The target is the D11 protein.

Target sequence: MGNETASVFPALVQEVLSGDDLVLLVDLGVDGLHKRVRVRLKDVDAPNAIRQGSDTEAGKLRDRVANLCNHSKVTATVVKKTAHAWVVILNLETSDGQNIDLNEMLKSEGYVYRGLRNE

Starting binder sequence: FLRKYKWGGEPPVILEPPDYVILSMSYDEQLAFAKRLSKDLHKMMGLKKRKAARALKPLFGDAVEVDKNGNLYLNGVFLFNVNDDSPFDQ

Co-folded model of the target and the binder:
Amino acid sequence: MGNETASVFPALVQEVLSGDDLVLLVDLGVDGLHKRVRVRLKDVDAPNAIRQGSDTEAGKLRDRVANLCNHSKVTATVVKKTAHAWVVILNLETSDGQNIDLNEMLKSEGYVYRGLRNE
Amino acid sequence: FLRKYKWGGEPPVILEPPDYVILSMSYDEQLAFAKRLSKDLHKMMGLKKRKAARALKPLFGDAVEVDKNGNLYLNGVFLFNVNDDSPFDQ
């Protein structure tokens, strides 16, 4: 029966580079084997924190996303794989059991992709 | 950089090559890589052929196919049968 569960992975967030640009260790579901993968958040366009630096809007957003991921159980849904990154939707389950769609949260704050960047 | 985990501890084995490295390989190089990876997964984690096949799928996507009889192909080239108990390649 279909491959739908193979497209959804529990993940550890190894690094947050910008609000929409992360490095994950995705749990492949094979006895704890993980894959290190660069990801981009589907439909999200965050300013580049590496280029702009820590004391900018971009850097503060990166740090906020890192803090949210750090305090949550992370699940990645893979939408598309490109050579340099997977395009994903991240669900963050907080310690009190709430589920946050990180992509929708960022879009609601104005970080919306304009159609030319995520392949 | 903050790294806190809710679901697990330290990961035991990490697949390191990024996708662009794997995708730049020729089909013959991909085949050799997949054969070696399958053997290494067995050596390092005790994975048998069925589980090794499950690990190959996220790396190669649709290039990995398993037929009705359990025969696994990469880019149309047979690698092993997922139900076979014999050792990985000679």

Nothing here is measured in a lab: every structure and every outcome is a computed prediction.

L59W is predicted to make the binder far looser than the starting design. Binder Leu59, in helix 3, rests against target Lys35, and with tryptophan there the model cannot place the binder reliably. The large indole may be hard to accommodate, though there are no dependable new contacts to confirm this. The starting sequence remains the working design.

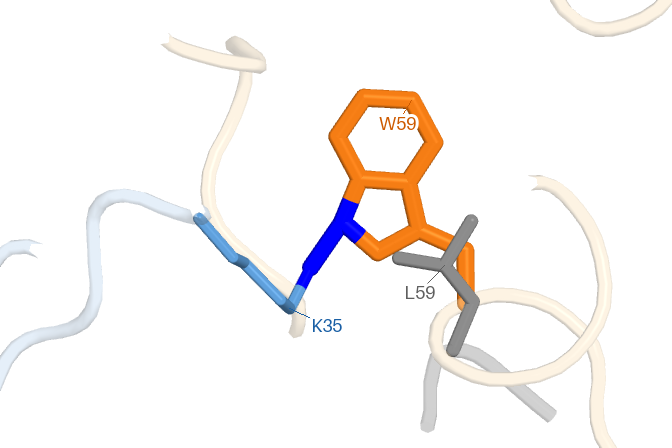
L59W is shown beside target Lys35, with the old side chain in gray, the new one in orange and the target in blue. Only one of the repeated predictions is pictured each time, with dashes for its possible hydrogen bonds; only those that persist from model to model count as bonds in the text.

P58H is favorable for predicted binding. In helix 3, binder Pro58 lies against target Leu28 and makes a backbone hydrogen bond to target Lys81. Histidine gives up that bond but keeps the Leu28 contact, reaches target Phe9 and hydrogen-bonds to the Leu28 backbone. A ring that can both pack and donate a hydrogen bond seems to suit this patch, even though binder Leu15 loses its backbone bond to target Arg36. P58H enters the working design.

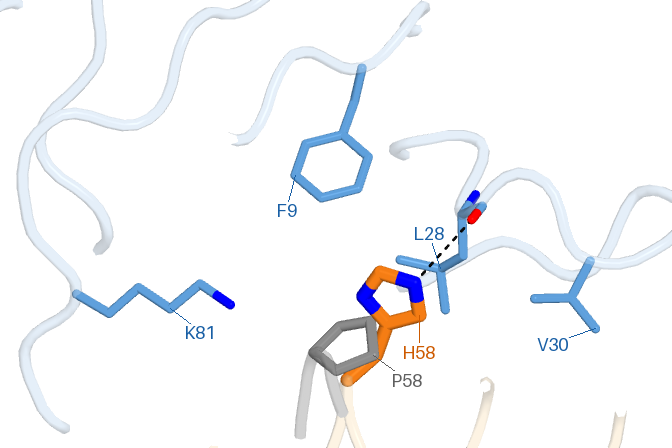
P58H is shown with target Phe9, Leu28, Val30 and Lys81.

I expect R3K, L15F and K51F together to weaken binding severely. In the working design, binder Arg3 only grazes target Asn70, binder Leu15 pairs its backbone with target His34, and binder Lys51 lies along target Val30 and Asp31, forming a salt bridge with the latter. The variant has no trustworthy placement. Losing the charge pair and crowding strand 2 are both plausible causes, but they cannot be separated, and the set is dropped.

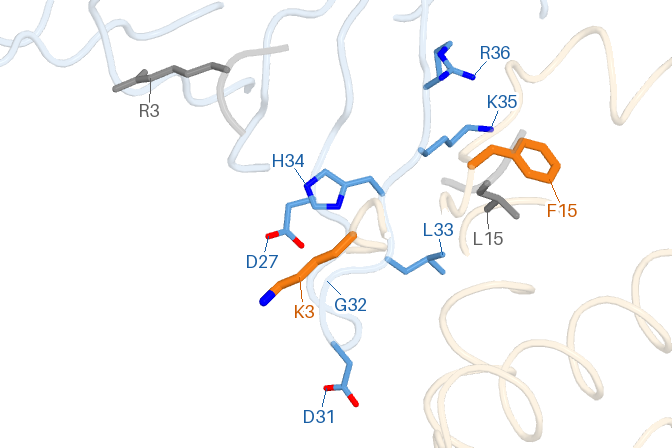
L15F and R3K are overlaid on the earlier design's pose, with target Asp27 and Asp31 through Arg36.

Next to the working design, which now carries His58, the L59W variant is predicted to bind worse. Binder Leu59 only brushes target Lys35 here, whereas tryptophan settles against target Leu28 and Leu33. The binder shifts, and its strand 2 pays for the move: Val13 loses target Leu33 and the backbone bond to target His34, while Ile14 leaves target Leu25. New contacts elsewhere apparently do not compensate, so leucine stays.

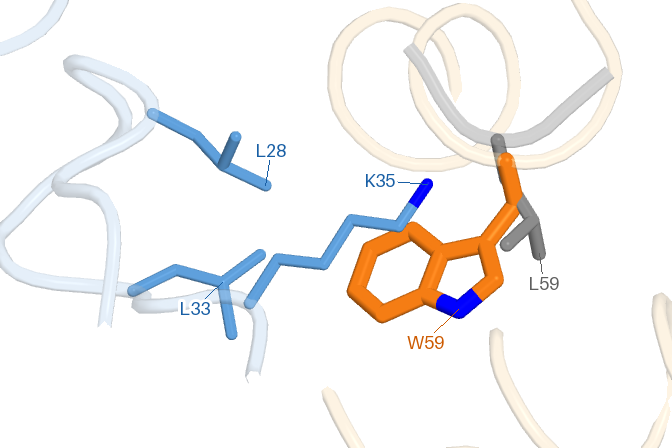
L59W is shown with target Leu28, Leu33 and Lys35.

P17V makes for a much tighter predicted binder than the working design. Binder Pro17, in the loop after strand 2, has little contact with target Lys35, but valine forms a backbone hydrogen bond to it. Binder Leu15 also regains its backbone bond to target Arg36, and binder Glu16 packs against that arginine. Proline restricts the backbone and has no amide hydrogen, so replacing it probably lets this segment align better with the target strand. P17V is carried forward.

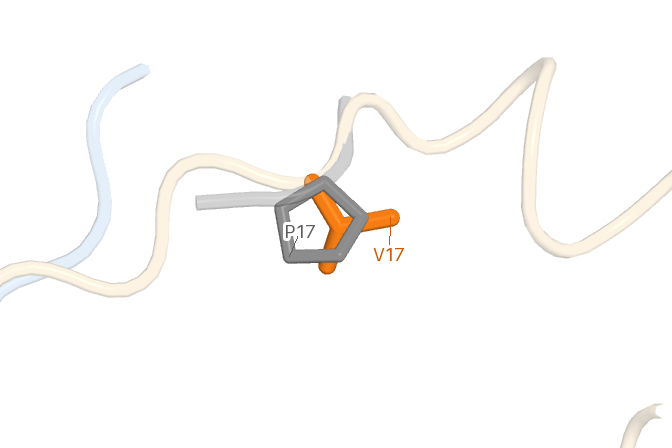
P17V is shown with no target residue near enough to draw.

The combination of L2P, Y5W and I14R is computed to be highly unfavorable for binding. In the binder's strand 1, Leu2 skims target Gln14 and Tyr5 leans on target His34; in strand 2, Ile14 covers target Leu25 and Arg36. No reliable complex emerges for the variant. Proline could disrupt the strand, tryptophan could crowd it, or arginine could spoil a hydrophobic contact. None is kept.

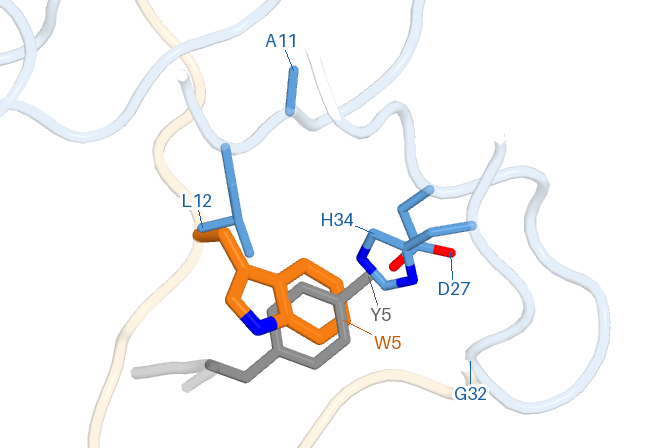
Y5W is overlaid on the earlier design's pose, with target Ala11, Leu12, Asp27, Gly32 and His34.

My prediction is that P12T, V13H and M45V together weaken binding greatly. Binder position 12 leaves target His34 and only grazes target Gly32. Binder His13 keeps the backbone bond to His34 but loses valine's packing against target Leu33. In helix 2, binder Met45 spans target Asp31 and Leu33, while the shorter valine hardly reaches Asp31. Uncovering Leu33 at two positions is a likely cause, and the working design is unchanged.

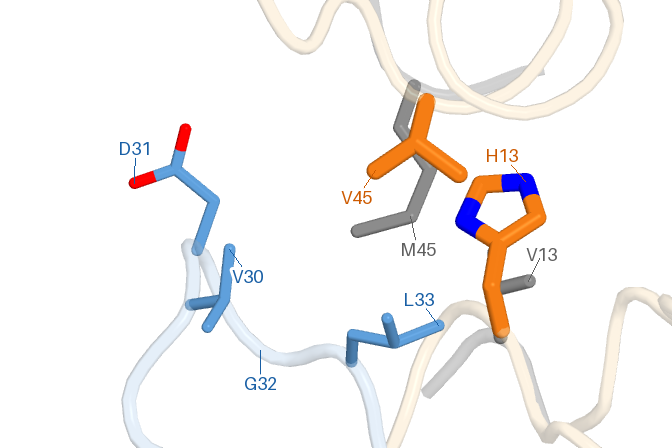
V13H and M45V are shown with target Val30, Asp31, Gly32 and Leu33.

Compared with the working design, the P12I variant is modelled to bind about equally well. Either side chain at this strand 2 position rests on target His34. Binder Trp7 gains contact with target Val13, Gln14 and Leu25, while binder Leu15 loses its packing against target Leu33 and Lys35. These changes may cancel, and Pro12 stays.

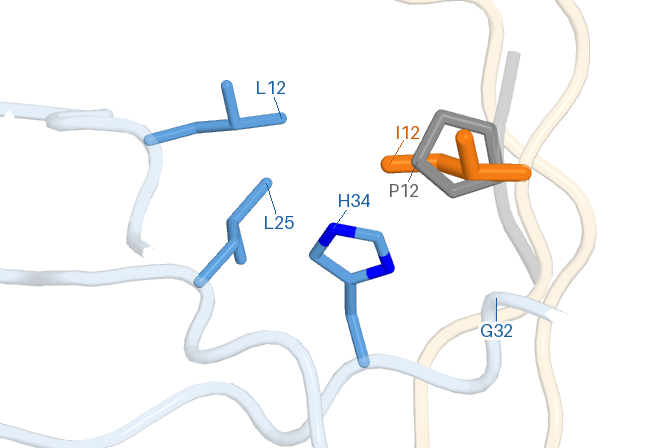
P12I is shown with target Leu12, Leu25, Gly32 and His34.

P12I, M45F and A55G together are expected to give a far looser binder than the working design. Binder Ile12 still meets target His34, Phe45 keeps target Leu33 but loses target Asp31, and Gly55, like alanine, scarcely reaches target Val30 and Leu33. Since P12I alone is neutral, suspicion falls on the rigid ring at 45, the glycine in helix 3, or the combination. The set is dropped.

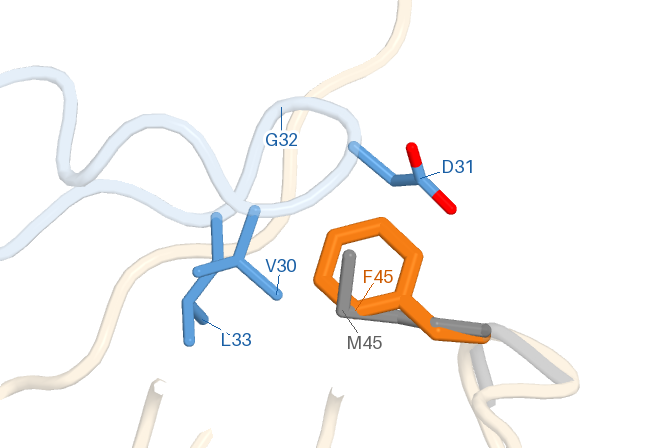
M45F is shown with target Val30, Asp31, Gly32 and Leu33.

A55V is roughly neutral for predicted binding. Valine extends from helix 3 to pack against target Val30 and Leu33, which alanine only approaches. Elsewhere the changes are mixed: binder Trp7 and Leu59 gain packing, but binder Leu15 loses target Leu33 and binder Asp19 loses target Ala83. Filling this gap seems mainly to redistribute contact, and the working design keeps Ala55.

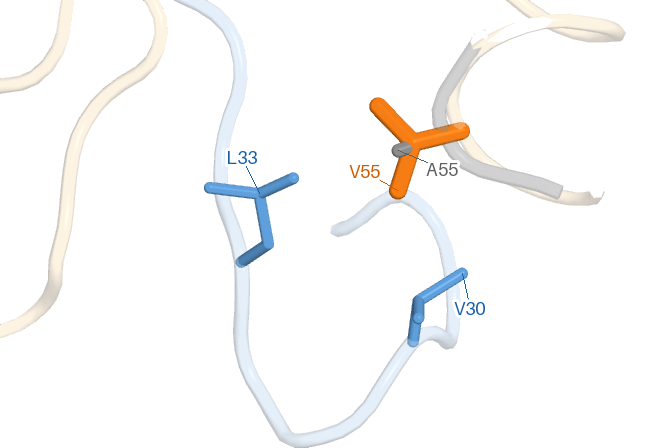
A55V is shown with target Val30 and Leu33.

I expect L47F to weaken binding. Binder Leu47, in the loop between helices 2 and 3, sits against target Asp31. Phenylalanine adds target Val30 and Leu33, but binder Met45 loses its own contact with Asp31. The ring may be competing with its neighbor for space, so that touching more of the target brings no benefit. Leu47 is retained.

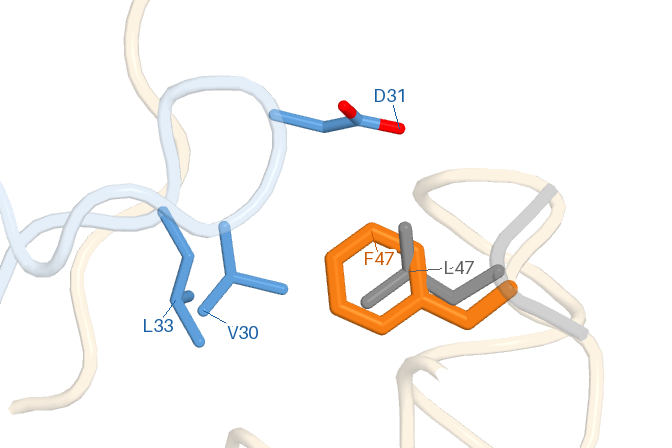
L47F is shown with target Val30, Asp31 and Leu33.

Beside the working design, the V13I variant is predicted to bind less well. The backbone bond from strand 2 to target His34 survives, but the side chain no longer packs against target Leu33. Histidine at this position loses the same contact, which suggests that the fit depends on valine's compact shape. The binder keeps Val13.

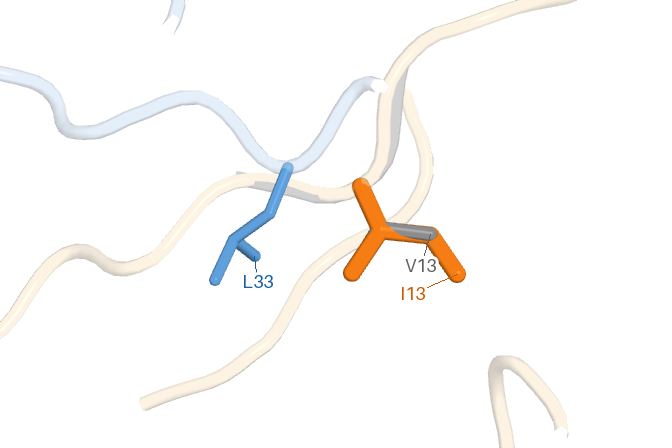
V13I is shown with target Leu33.

E16Y, L41M and L59D together are predicted to make the binder much looser than the working design. They replace binder Glu16, which forms a salt bridge with target Arg36, Leu41, which rests on target Leu33, and Leu59, which brushes target Lys35. The model finds no convincing arrangement for the variant. Tyrosine cannot supply the charge pair, and aspartate brings charge near a hydrophobic patch, so either could contribute. All three are set aside.

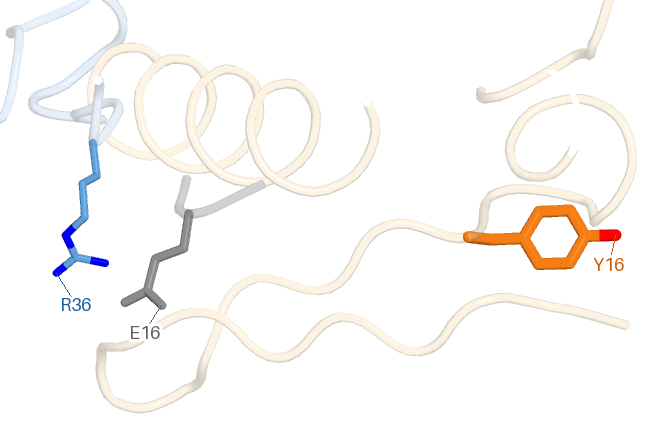
E16Y is overlaid on the earlier design's pose, with target Arg36.

A55G is unfavorable for modelled binding. Binder Ala55 lightly touches target Val30 and Leu33, and glycine retains only the faint Leu33 contact. So small a change explains little, and glycine's tendency to destabilize helices may matter more. The mutation is not kept.

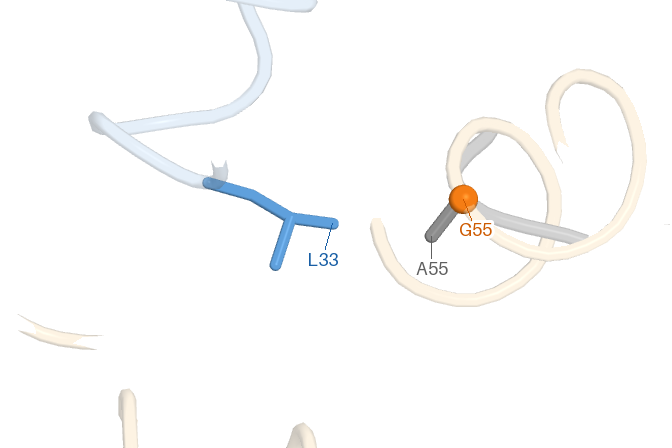
A55G is shown with target Leu33.

My prediction is that P12I, E16D and A55V together strengthen binding. Binder Val55 closes on target Val30 and Leu33, and binder Asp16 keeps the packing and salt bridge with target Arg36 using a shorter side chain. Binder Ile12 trades proline's packing on target His34 for glancing contacts, while binder Trp7 spreads onto target Gln14 and Leu25. Binder Ile14 and Leu15 give up some packing. P12I and A55V are each neutral alone and E16D is not tested alone, so the gain could come from the aspartate or from the combination. All three join the working design.

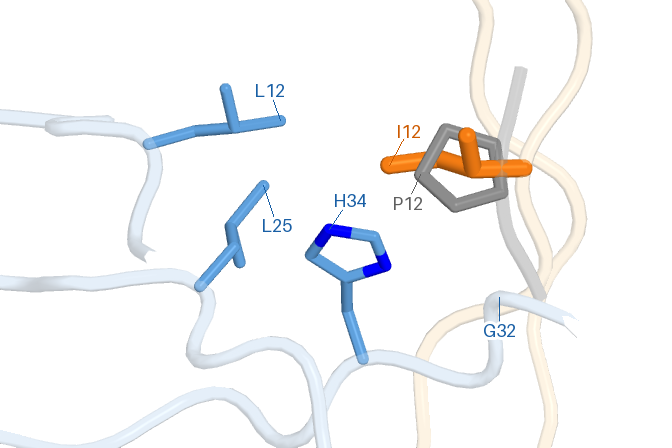
P12I is shown with target Leu12, Leu25, Gly32 and His34.

Next to this working design, the V55F variant is computed to bind far worse. Phenylalanine keeps target Leu33 but exchanges target Val30 for Leu28. Binder Ile12 and Ile14 actually gain contacts, so the contacts alone do not account for the size of the drop. The ring is probably too large for a site that accepts alanine or valine. Val55 stays.

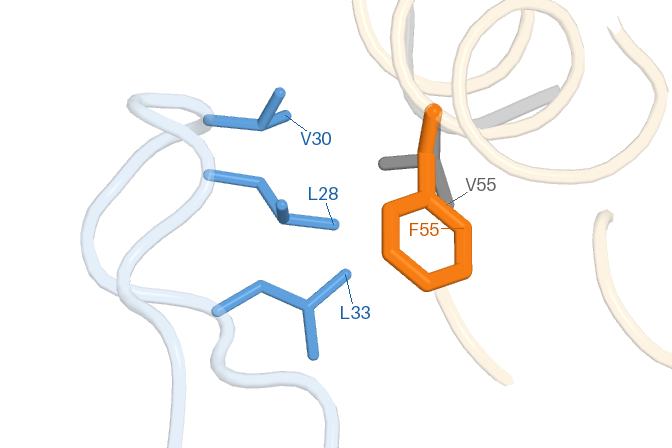
V55F is shown with target Leu28, Val30 and Leu33.

W7F is predicted to leave the binder neither tighter nor looser than the working design. In strand 1, binder Trp7 covers target Leu12, Gln14 and Leu25, whereas phenylalanine covers target Leu12 and Val13. The smaller ring appears sufficient, perhaps helped by added packing from binder Ile12 and Ile14. Trp7 is retained.

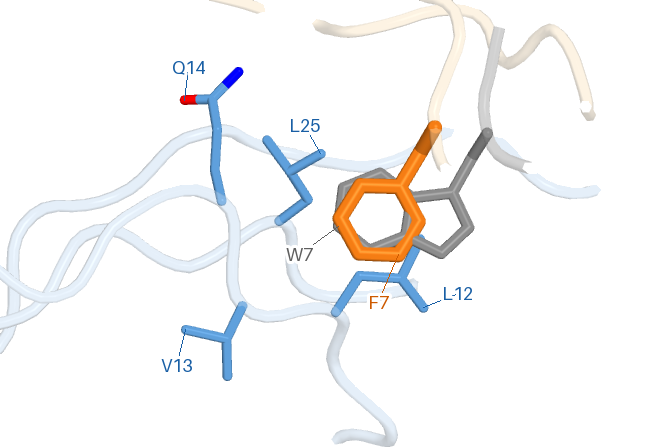
W7F is shown with target Leu12, Val13, Gln14 and Leu25.

D19N is about neutral for computed binding. In helix 1, binder Asp19 forms a salt bridge with target Lys35 and a hydrogen bond to target Trp86. Asparagine loses both, but bonds to the backbone of target Thr82 and remains against target Ala83. The charge therefore seems dispensable when another polar contact replaces it. The working design keeps Asp19.

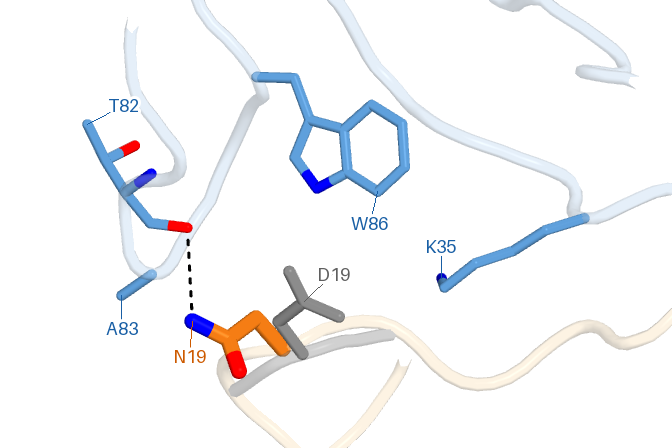
D19N is shown with target Lys35, Thr82, Ala83 and Trp86.

I expect V13Y, L15N and V17D together to weaken binding drastically. Binder Val13, Leu15 and Val17 supply the backbone hydrogen bonds to target His34, Lys35 and Arg36, and the variant cannot be placed with confidence. Tyrosine may be too bulky beside target Leu33, while asparagine and aspartate are less inclined to an extended backbone. No single mutation can be blamed, and none is kept.

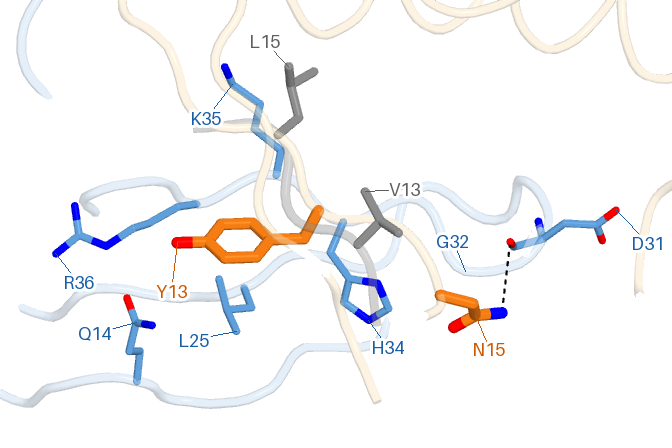
V13Y and L15N are shown with target Gln14, Leu25, Asp31, Gly32 and His34 through Arg36.

The best design overall carries P12I, E16D, P17V, A55V and P58H. It has a confidently modelled interface and is predicted to bind far better than the start.

Final binder sequence: FLRKYKWGGEPIVILDVPDYVILSMSYDEQLAFAKRLSKDLHKMMGLKKRKAARVLKHLFGDAVEVDKNGNLYLNGVFLFNVNDDSPFDQ

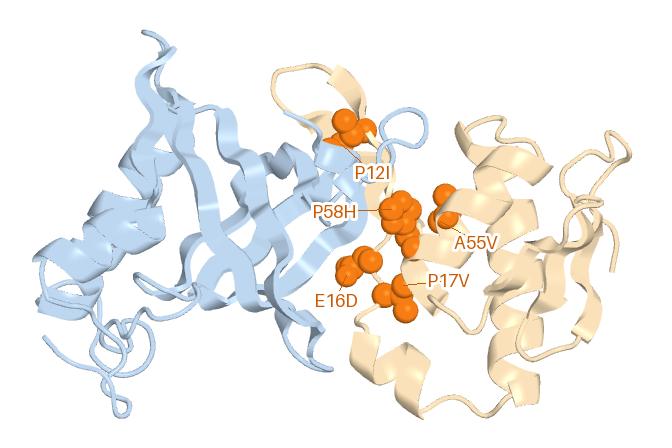
The final complex is shown with the target in pale blue, the binder in pale orange and the side chains that differ from the start as orange spheres.

The predictions favor a binder whose strand 2 pairs with the target's His34 to Arg36 strand through the backbones of positions 13 and 15. They prefer valine to proline at binder position 17 and valine to isoleucine at 13, and every working design has an acidic residue at 16 facing target Arg36.

They also favor closely fitted cover for the target loop from Leu28 to Leu33. The binder provides this with flexible Met45, aliphatic Leu47, a small hydrophobic side chain at 55, Lys51 paired with target Asp31, and His58 against target Phe9 and Leu28. Binder Tyr20, Leu23 and Arg54 also contact the target, but their preferences are untested. There is more latitude at binder positions 7 (tryptophan or phenylalanine), 12 (proline or isoleucine) and 19 (aspartate or asparagine). The predictions argue against large aromatic side chains at binder positions 47, 55 and 59, glycine at 55, and new packing that comes at the expense of the strand pairing.